# Mutating a minibinder against 1,4-dihydroxy-2-naphthoyl-CoA hydrolase

A phenylalanine projects from a helix beside an open strand edge on the target, 1,4-dihydroxy-2-naphthoyl-CoA hydrolase from Alphaproteobacteria. A 67-residue minibinder is modelled against this surface.

Target sequence: MTGFLAFKSVVDPSDCDFLGHMNVSKYFSACSDAVFALQAAMGLTAEDMRSGRRLSFAVVHAESDFLAEVSAGEAIHMESEVTAIGEKSMTFRHALKRSFDDKIVFCTVFKCVLLDLTARRAAVIPKDIVNSAKAWLAKE

Starting binder: MEIEFSIEIRPGGDSEVLFRFEFKSDGDKYKVKASLPNFEEIDDDNFEAVMNFFSYMEEAAEEVILQ

Backbone model:
């Protein structure tokens, strides 16, 4: 089973520095998009966060590896997976790849806690979210 | 050849670490770590602000180092 395909894109010149290499800020916006996409796929939708259960994952530890540059015009895609499931926490891995050869150019691991947005504290992950997340659990 | 450093931010005095940032580089590849090692000890009144600031610092630290 492959990981979750969070998005596909092409590196826009407007996202690059004067040497044509993608800015680090774009790497982060891609990660943010991937986080929300994966949350929705697990059943934690934007509406559920706003008015339903009001739960959302918050990053409390990030470890990022910048492995290679990408340039304007290159096709890229983000693959995401769940690497650990705890009582109130979940760990995600997001890998940004060059679509031409699937080379990982940037990888980040996020340890997240599930927040109760009303109580503003960590919450136990609901069973339905745990079960859904297993679809993307990495086989190590 | 290799550069490695870390920054710890404490709310004051002998307080426990609030934020920890680490950077490692061999001149070719970079690793950046950012963490809230005592996340559960943040009081309710400051929680949202601390979490928002952490997100900004993590993003900014990586941007400054790589650009």
């Amino acid at each position: 089973m492959t990981g979750f395909l969070a998005f596909k894109s092409v590196v826009d010149p407007s996202d690059c520095d004067f040497l044509g290499h993608m800015n680090v800020s774009k790497y982060f916006s891609a990660c943010s998009d991937a986080v929300f996409a994966l949350q929705a796929a697990m059943g934690l939708t934007a509406e559920d966060m706003r008015s339903g259960r009001r739960l959302s994952f918050a990053v409390v530890h990030a470890e990022s590896d910048f492995l290679a540059e990408v340039s304007a015009g290159e096709a890229i895609h983000m693959e995401s997976e769940v690497t650990a499931i705890g009582e109130k926490s979940m760990t995600f891995r997001h890998a940004l790849k060059r679509s031409f050869d699937d080379k990982i150019v940037f990888c980040t691991v996020f340890k997240c806690v599930l927040l109760d947005l009303t109580a503003r504290r960590a919450a136990v992950i609901p069973k339905d979210i745990v079960n859904s997340a297993k679809a993307w659990l990495a086989k190590e | 050849m290799e550069i490695e450093f870390s920054i710890e931010i404490r709310p004051g005095g002998d307080s426990e670490v609030l934020f920890r940032f680490e950077f490692k580089s061999d001149g070719d590849k970079y690793k950046v770590k950012a963490s809230l090692p005592n996340f559960e000890e943040i009081d309710d009144d400051n929680f949202e602000a601390v979490m928002n600031f952490f997100s900004y610092m993590e993003e900014a630290a990586e941007e400054v180092i790589l650009q």

That phenylalanine, target Phe28, faces the binder's helix. The binder's third strand and the following loop pair with the target backbone from Val60 to Phe66, while acidic binder residues reach target Arg120 and Arg121. All structures and binding outcomes here are computed, and none has been tested by experiment.

Each mutant is made from the best design so far, and its mutations carry forward only where stated.

## Alanine 34 to leucine

If alanine 34 is changed to leucine, the binder is predicted to bind about equally well. Either residue hydrogen bonds to target Ala62 through the strand backbone, and the larger side chain adds no contact.

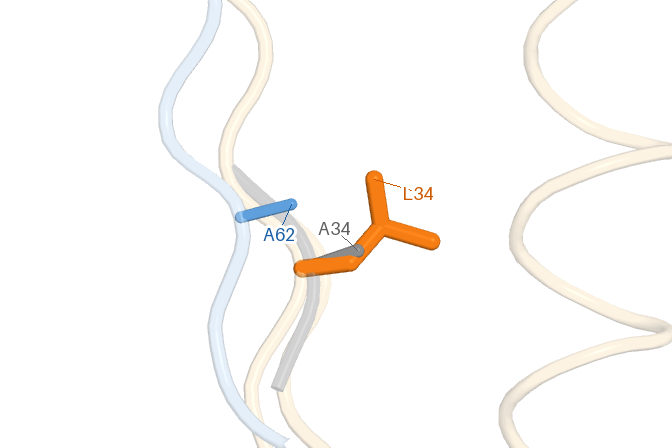
Alanine 34 to leucine beside target Ala62, with the old side chain gray, the new one orange and target residues blue. In every panel, a dashed line is a polar contact in that particular model; the discussion ignores those that don't recur across predictions.

## Glutamate 48 to lysine and leucine 66 to methionine

The mutant with glutamate 48 to lysine and leucine 66 to methionine looks like a worse binder in the prediction, and cannot be placed reliably. Previously, binder Glu48 in the helix formed a salt bridge with target Arg120, and binder Leu66 in a loop touched target Val24 and Phe66. Charge repulsion is plausible, but neither mutation is isolated.

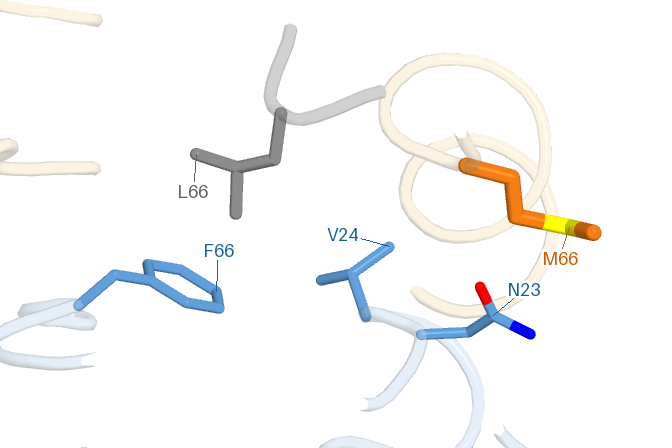
Leucine 66 to methionine, laid onto the earlier pose, near target Asn23, Val24 and Phe66.

## Glutamate 62 to glutamine

With glutamate 62 to glutamine, the binder likely ranks alongside the best design so far. This helix glutamate rests on target Phe28 and Phe66 and hydrogen bonds to Ser64. Glutamine only grazes target Val24, Ser64 and Phe66, suggesting that the original contacts are dispensable.

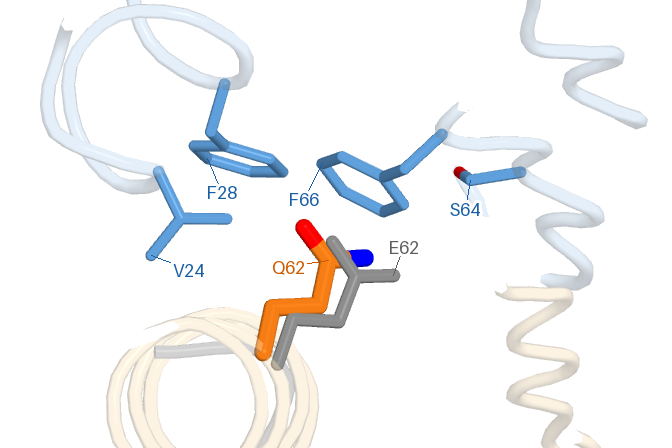
Glutamate 62 to glutamine among target Val24, Phe28, Ser64 and Phe66.

## Lysine 31 to aspartate and alanine 34 to threonine

Given lysine 31 to aspartate and alanine 34 to threonine, the model expects diminished binding and finds no dependable arrangement. Binder Lys31 had salt bridges to target Glu63 and Asp65, which aspartate could repel. Threonine also adds a branched side chain where the strand pairs with target Ala62, so either mutation could contribute.

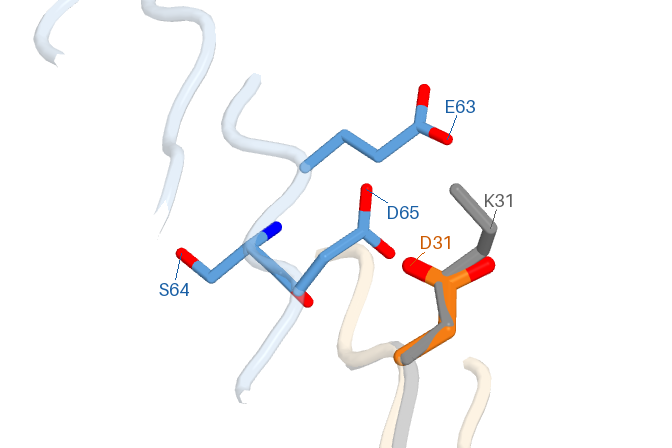
Lysine 31 to aspartate opposite target Glu63, Ser64 and Asp65.

## Glutamate 58 to leucine

If glutamate 58 is changed to leucine, predicted binding stays about the same. This helix position keeps its contact with target Phe28 and loses Ala62. A large hydrophobic replacement apparently offers no net advantage.

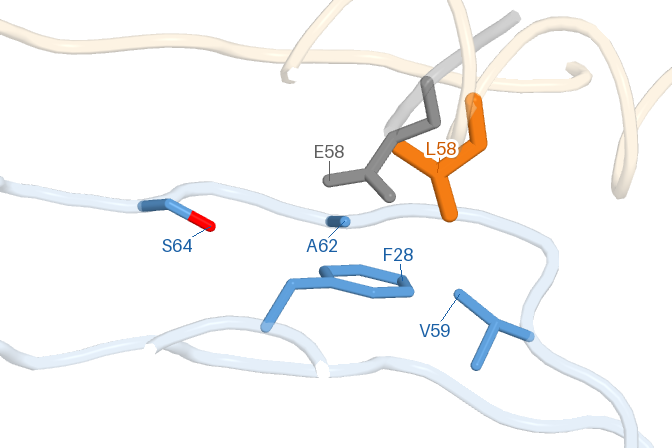
Glutamate 58 to leucine near target Phe28, Val59, Ala62 and Ser64.

## Tyrosine 30 to leucine and phenylalanine 54 to leucine

The mutant with tyrosine 30 to leucine and phenylalanine 54 to leucine looks worse in the model, with its placement uncertain. It removes aromatic rings that lay against target Phe66 and Val60, respectively. Lost packing may explain this, though the two effects cannot be separated.

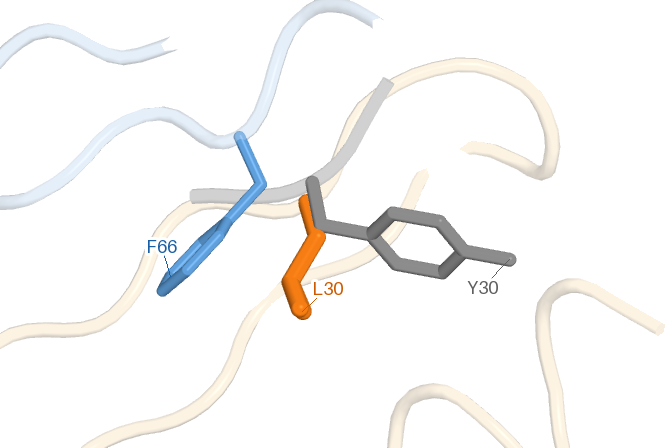
Tyrosine 30 to leucine beside target Phe66.

## Phenylalanine 54 to histidine

With phenylalanine 54 to histidine, the binder likely ranks above the best design so far, and the mutation is kept. Phenylalanine touched target Val60, whereas histidine meets target Phe28 and Ser32 and hydrogen bonds to the Phe28 backbone. A ring that both packs and makes a polar bond seems to suit this spot.

The binder also shifts. Its Val32 gains target Phe66, its Ile42 gains target Val113, and its Asp44 pairs with target Arg120, while its Lys31 loses target Glu63.

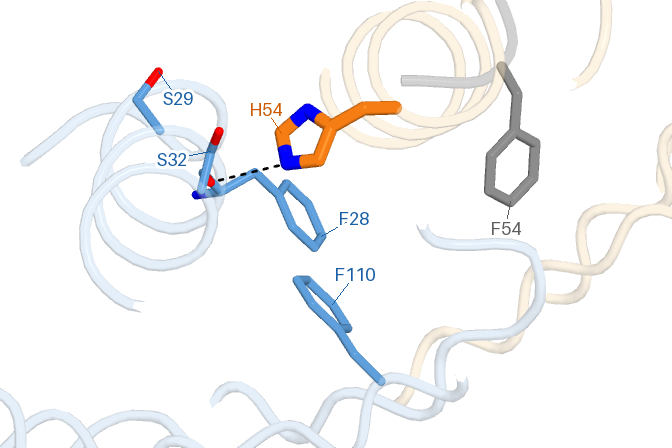
Phenylalanine 54 to histidine, with the old binder laid onto the new pose, near target Phe28, Ser29, Ser32 and Phe110.

## Lysine 29 to leucine and methionine 51 to isoleucine

Given lysine 29 to leucine and methionine 51 to isoleucine, the model expects essentially unaltered binding. The loop leucine touches target Leu67 as lysine did. In the helix, isoleucine only brushes target Leu115, where methionine made fuller contact.

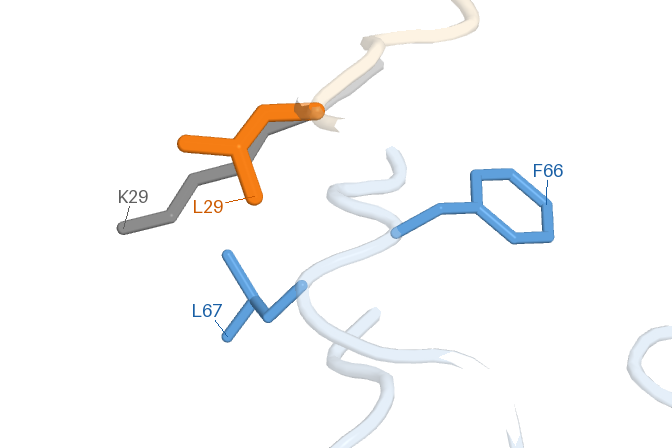
Lysine 29 to leucine beside target Phe66 and Leu67.

## Glutamate 48 to aspartate

If glutamate 48 is shortened to aspartate, the binder is expected to bind equally well. Both acids form the salt bridge with target Arg120, so side-chain length seems to matter little.

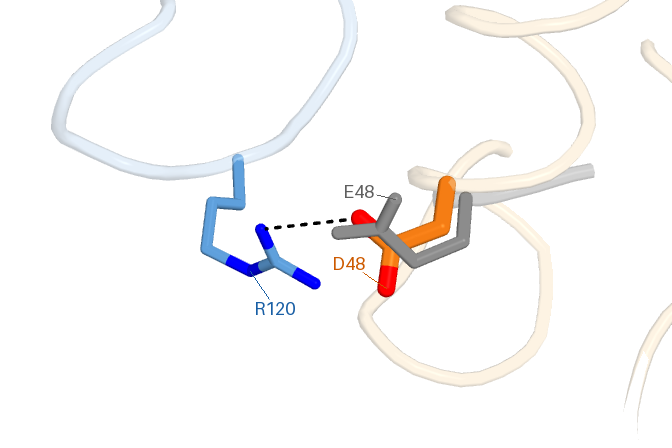
Glutamate 48 to aspartate facing target Arg120.

## Histidine 54 to methionine

The histidine 54 to methionine mutant looks like a worse binder in the prediction. Methionine cannot donate histidine's hydrogen bond and settles on target Val60, as phenylalanine did. The binder shifts, breaking contacts with target Val113 and Arg120, which supports the idea that histidine sets the pose.

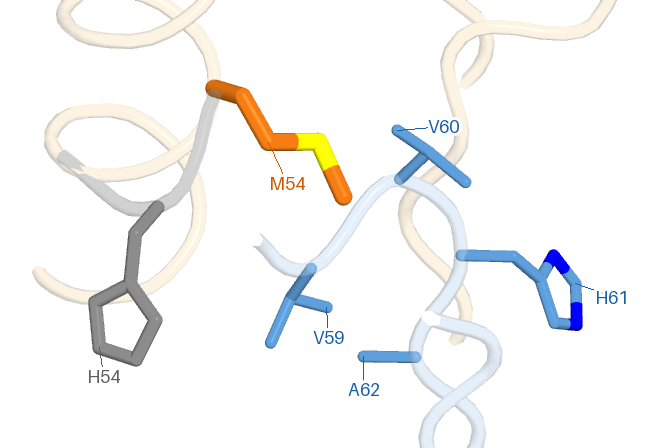
Histidine 54 to methionine, with the old binder laid onto the new pose, near target Val59 through Ala62.

## Lysine 29 to leucine and alanine 61 to proline

With lysine 29 to leucine and alanine 61 to proline, the binder likely ranks far below the best design so far. Leucine still touches target Leu67, but proline loses alanine's steady contact with target Phe28. Proline is the likelier cause, since it disrupts helical hydrogen bonding and this leucine was tolerated in another pairing.

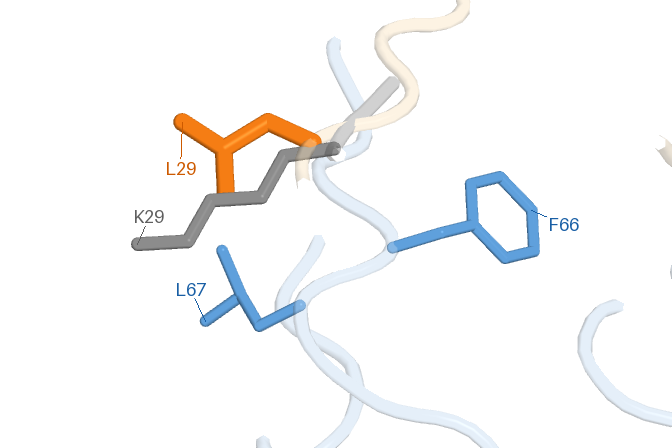
Lysine 29 to leucine near target Phe66 and Leu67.

## Tyrosine 30 to tryptophan and glutamate 48 to aspartate

Given tyrosine 30 to tryptophan and glutamate 48 to aspartate, the model expects improved binding, and both carry forward. Tryptophan preserves the backbone bond and packing with target Phe66, and aspartate still pairs with target Arg120. Elsewhere, binder His54 gains target Val59. Because aspartate alone was neutral, tryptophan probably drives the gain, perhaps through its broader ring.

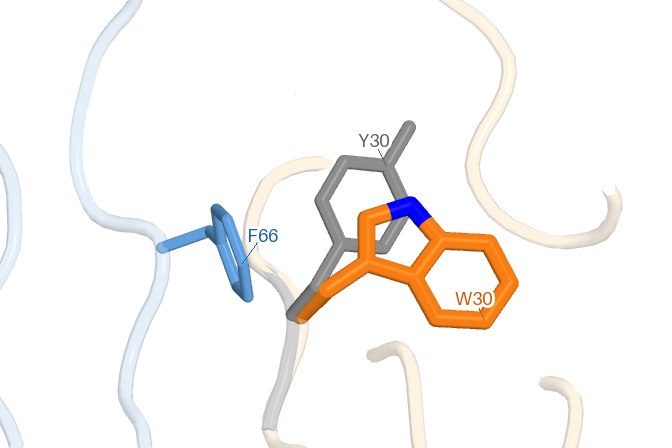
Tyrosine 30 to tryptophan beside target Phe66.

## Alanine 61 to serine

If alanine 61 is changed to serine, predicted binding is about equal. Serine keeps the contact with target Phe28, although binder Ser35 loses a hydrogen bond to target His61. Unlike proline, this small residue presumably leaves the helix intact.

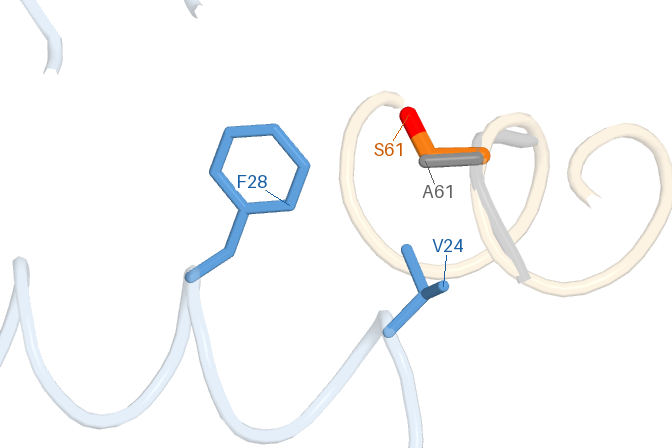
Alanine 61 to serine near target Val24 and Phe28.

## Alanine 34 to valine and methionine 57 to isoleucine

The mutant with alanine 34 to valine and methionine 57 to isoleucine looks far worse in the model. Valine stays paired with target Ala62 and adds a backbone hydrogen bond to target His61. In the helix, isoleucine keeps target Phe28 but loses Phe110. Both new side chains branch close to the backbone, and either might fit poorly.

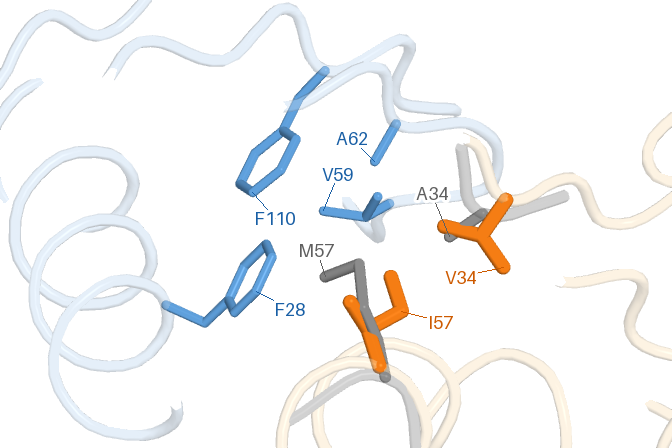
Alanine 34 to valine and methionine 57 to isoleucine among target Phe28, Val59, Ala62 and Phe110.

## Glutamate 58 to alanine

With glutamate 58 to alanine, the binder likely ranks above the best design so far, and alanine is retained. It still touches target Ser25 and Phe28 but gives up packing and a hydrogen bond at Ser29. Binder Met57 gains target Ala62, while binder Leu36 loses its backbone bond to target Val60. Small size may let the helix settle, since leucine brought no gain, albeit in an earlier design.

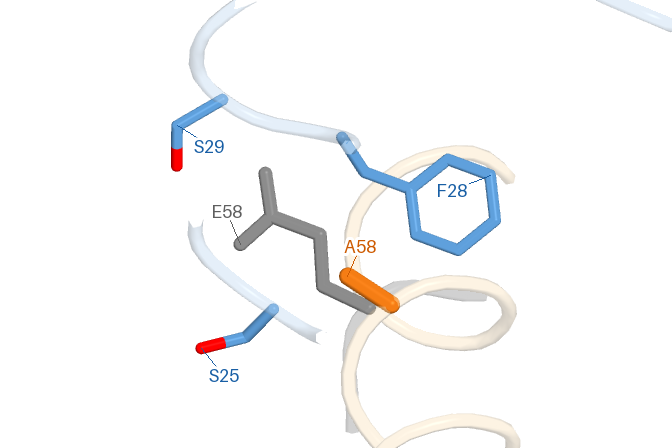
Glutamate 58 to alanine near target Ser25, Phe28 and Ser29.

## Alanine 34 to valine

Given alanine 34 to valine alone, the model expects greatly diminished binding. Pairing with target Ala62 survives and contacts with target Val60 return, but binder Ile42 loses target Ala122 and binder His54 loses target Val59. Leucine was tolerated earlier, so branching near the backbone may matter more than bulk, though the contacts do not settle this.

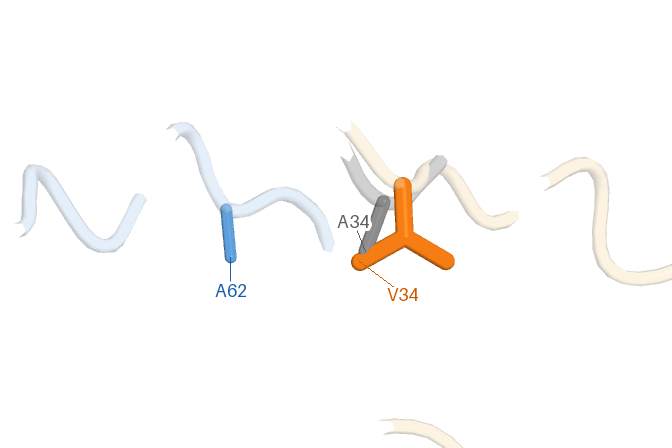
Alanine 34 to valine beside target Ala62.

## Methionine 57 to serine

If methionine 57 is changed to serine, the binder is predicted to bind far worse. Methionine spans target Phe28, Ala62 and Phe110, whereas serine scarcely reaches Phe28. The short polar group probably leaves this hydrophobic patch unfilled.

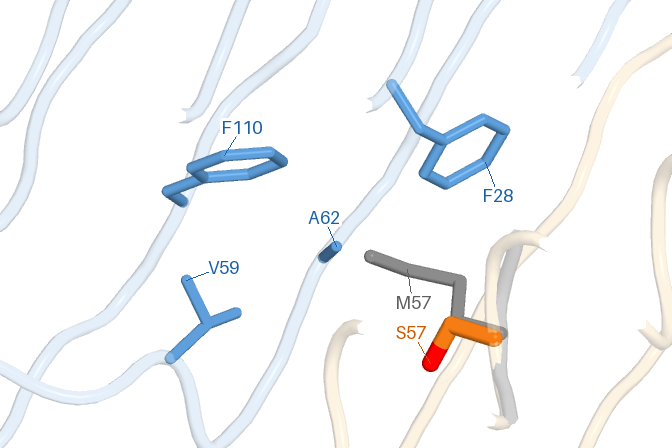
Methionine 57 to serine among target Phe28, Val59, Ala62 and Phe110.

## Valine 50 to tyrosine

The valine 50 to tyrosine mutant looks neither better nor worse in the prediction. This helix valine only skims target Ala58, Val59 and Val60. Tyrosine rests more fully on Val60, without evident benefit.

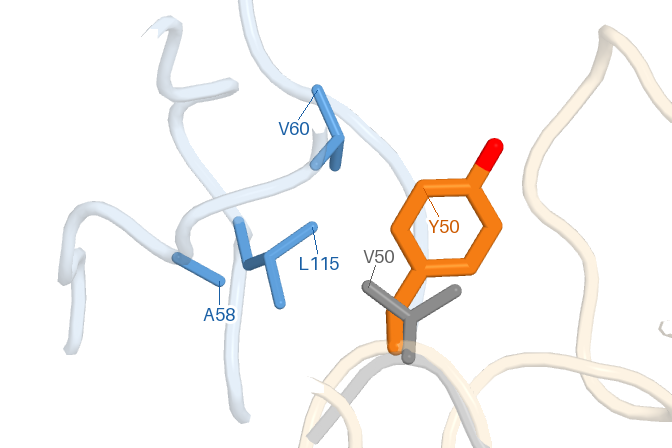
Valine 50 to tyrosine near target Ala58, Val60 and Leu115.

## What this target wants from a binder

The best design overall combines tyrosine 30 to tryptophan, glutamate 48 to aspartate, phenylalanine 54 to histidine and glutamate 58 to alanine. It is predicted to bind far better than the start, with a confidently modelled interface.

Final binder: MEIEFSIEIRPGGDSEVLFRFEFKSDGDKWKVKASLPNFEEIDDDNFDAVMNFHSYMAEAAEEVILQ

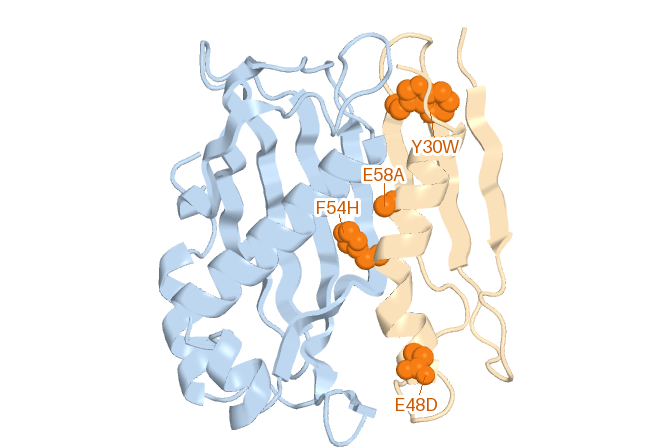
The final complex, with the target pale blue, the binder pale orange and side chains that differ from the start as orange spheres.

The predictions favor a binder strand whose positions 30, 32 and 34 pair with target Phe66, Ser64 and Ala62, with a large aromatic at 30 and alanine sufficient at 34. Around target Phe28, they favor a helix with a hydrogen-bonding histidine at 54, a long hydrophobic methionine at 57, and small residues at 58 and 61. They are also consistent with keeping lysine at 31 opposite target Asp65 and either acid at 48 opposite target Arg120.

They disfavor valine at binder position 34, methionine at 54 and serine at 57. Proline at 61 and charge reversals at 31 or 48 also look best avoided, although that evidence comes only from double mutants.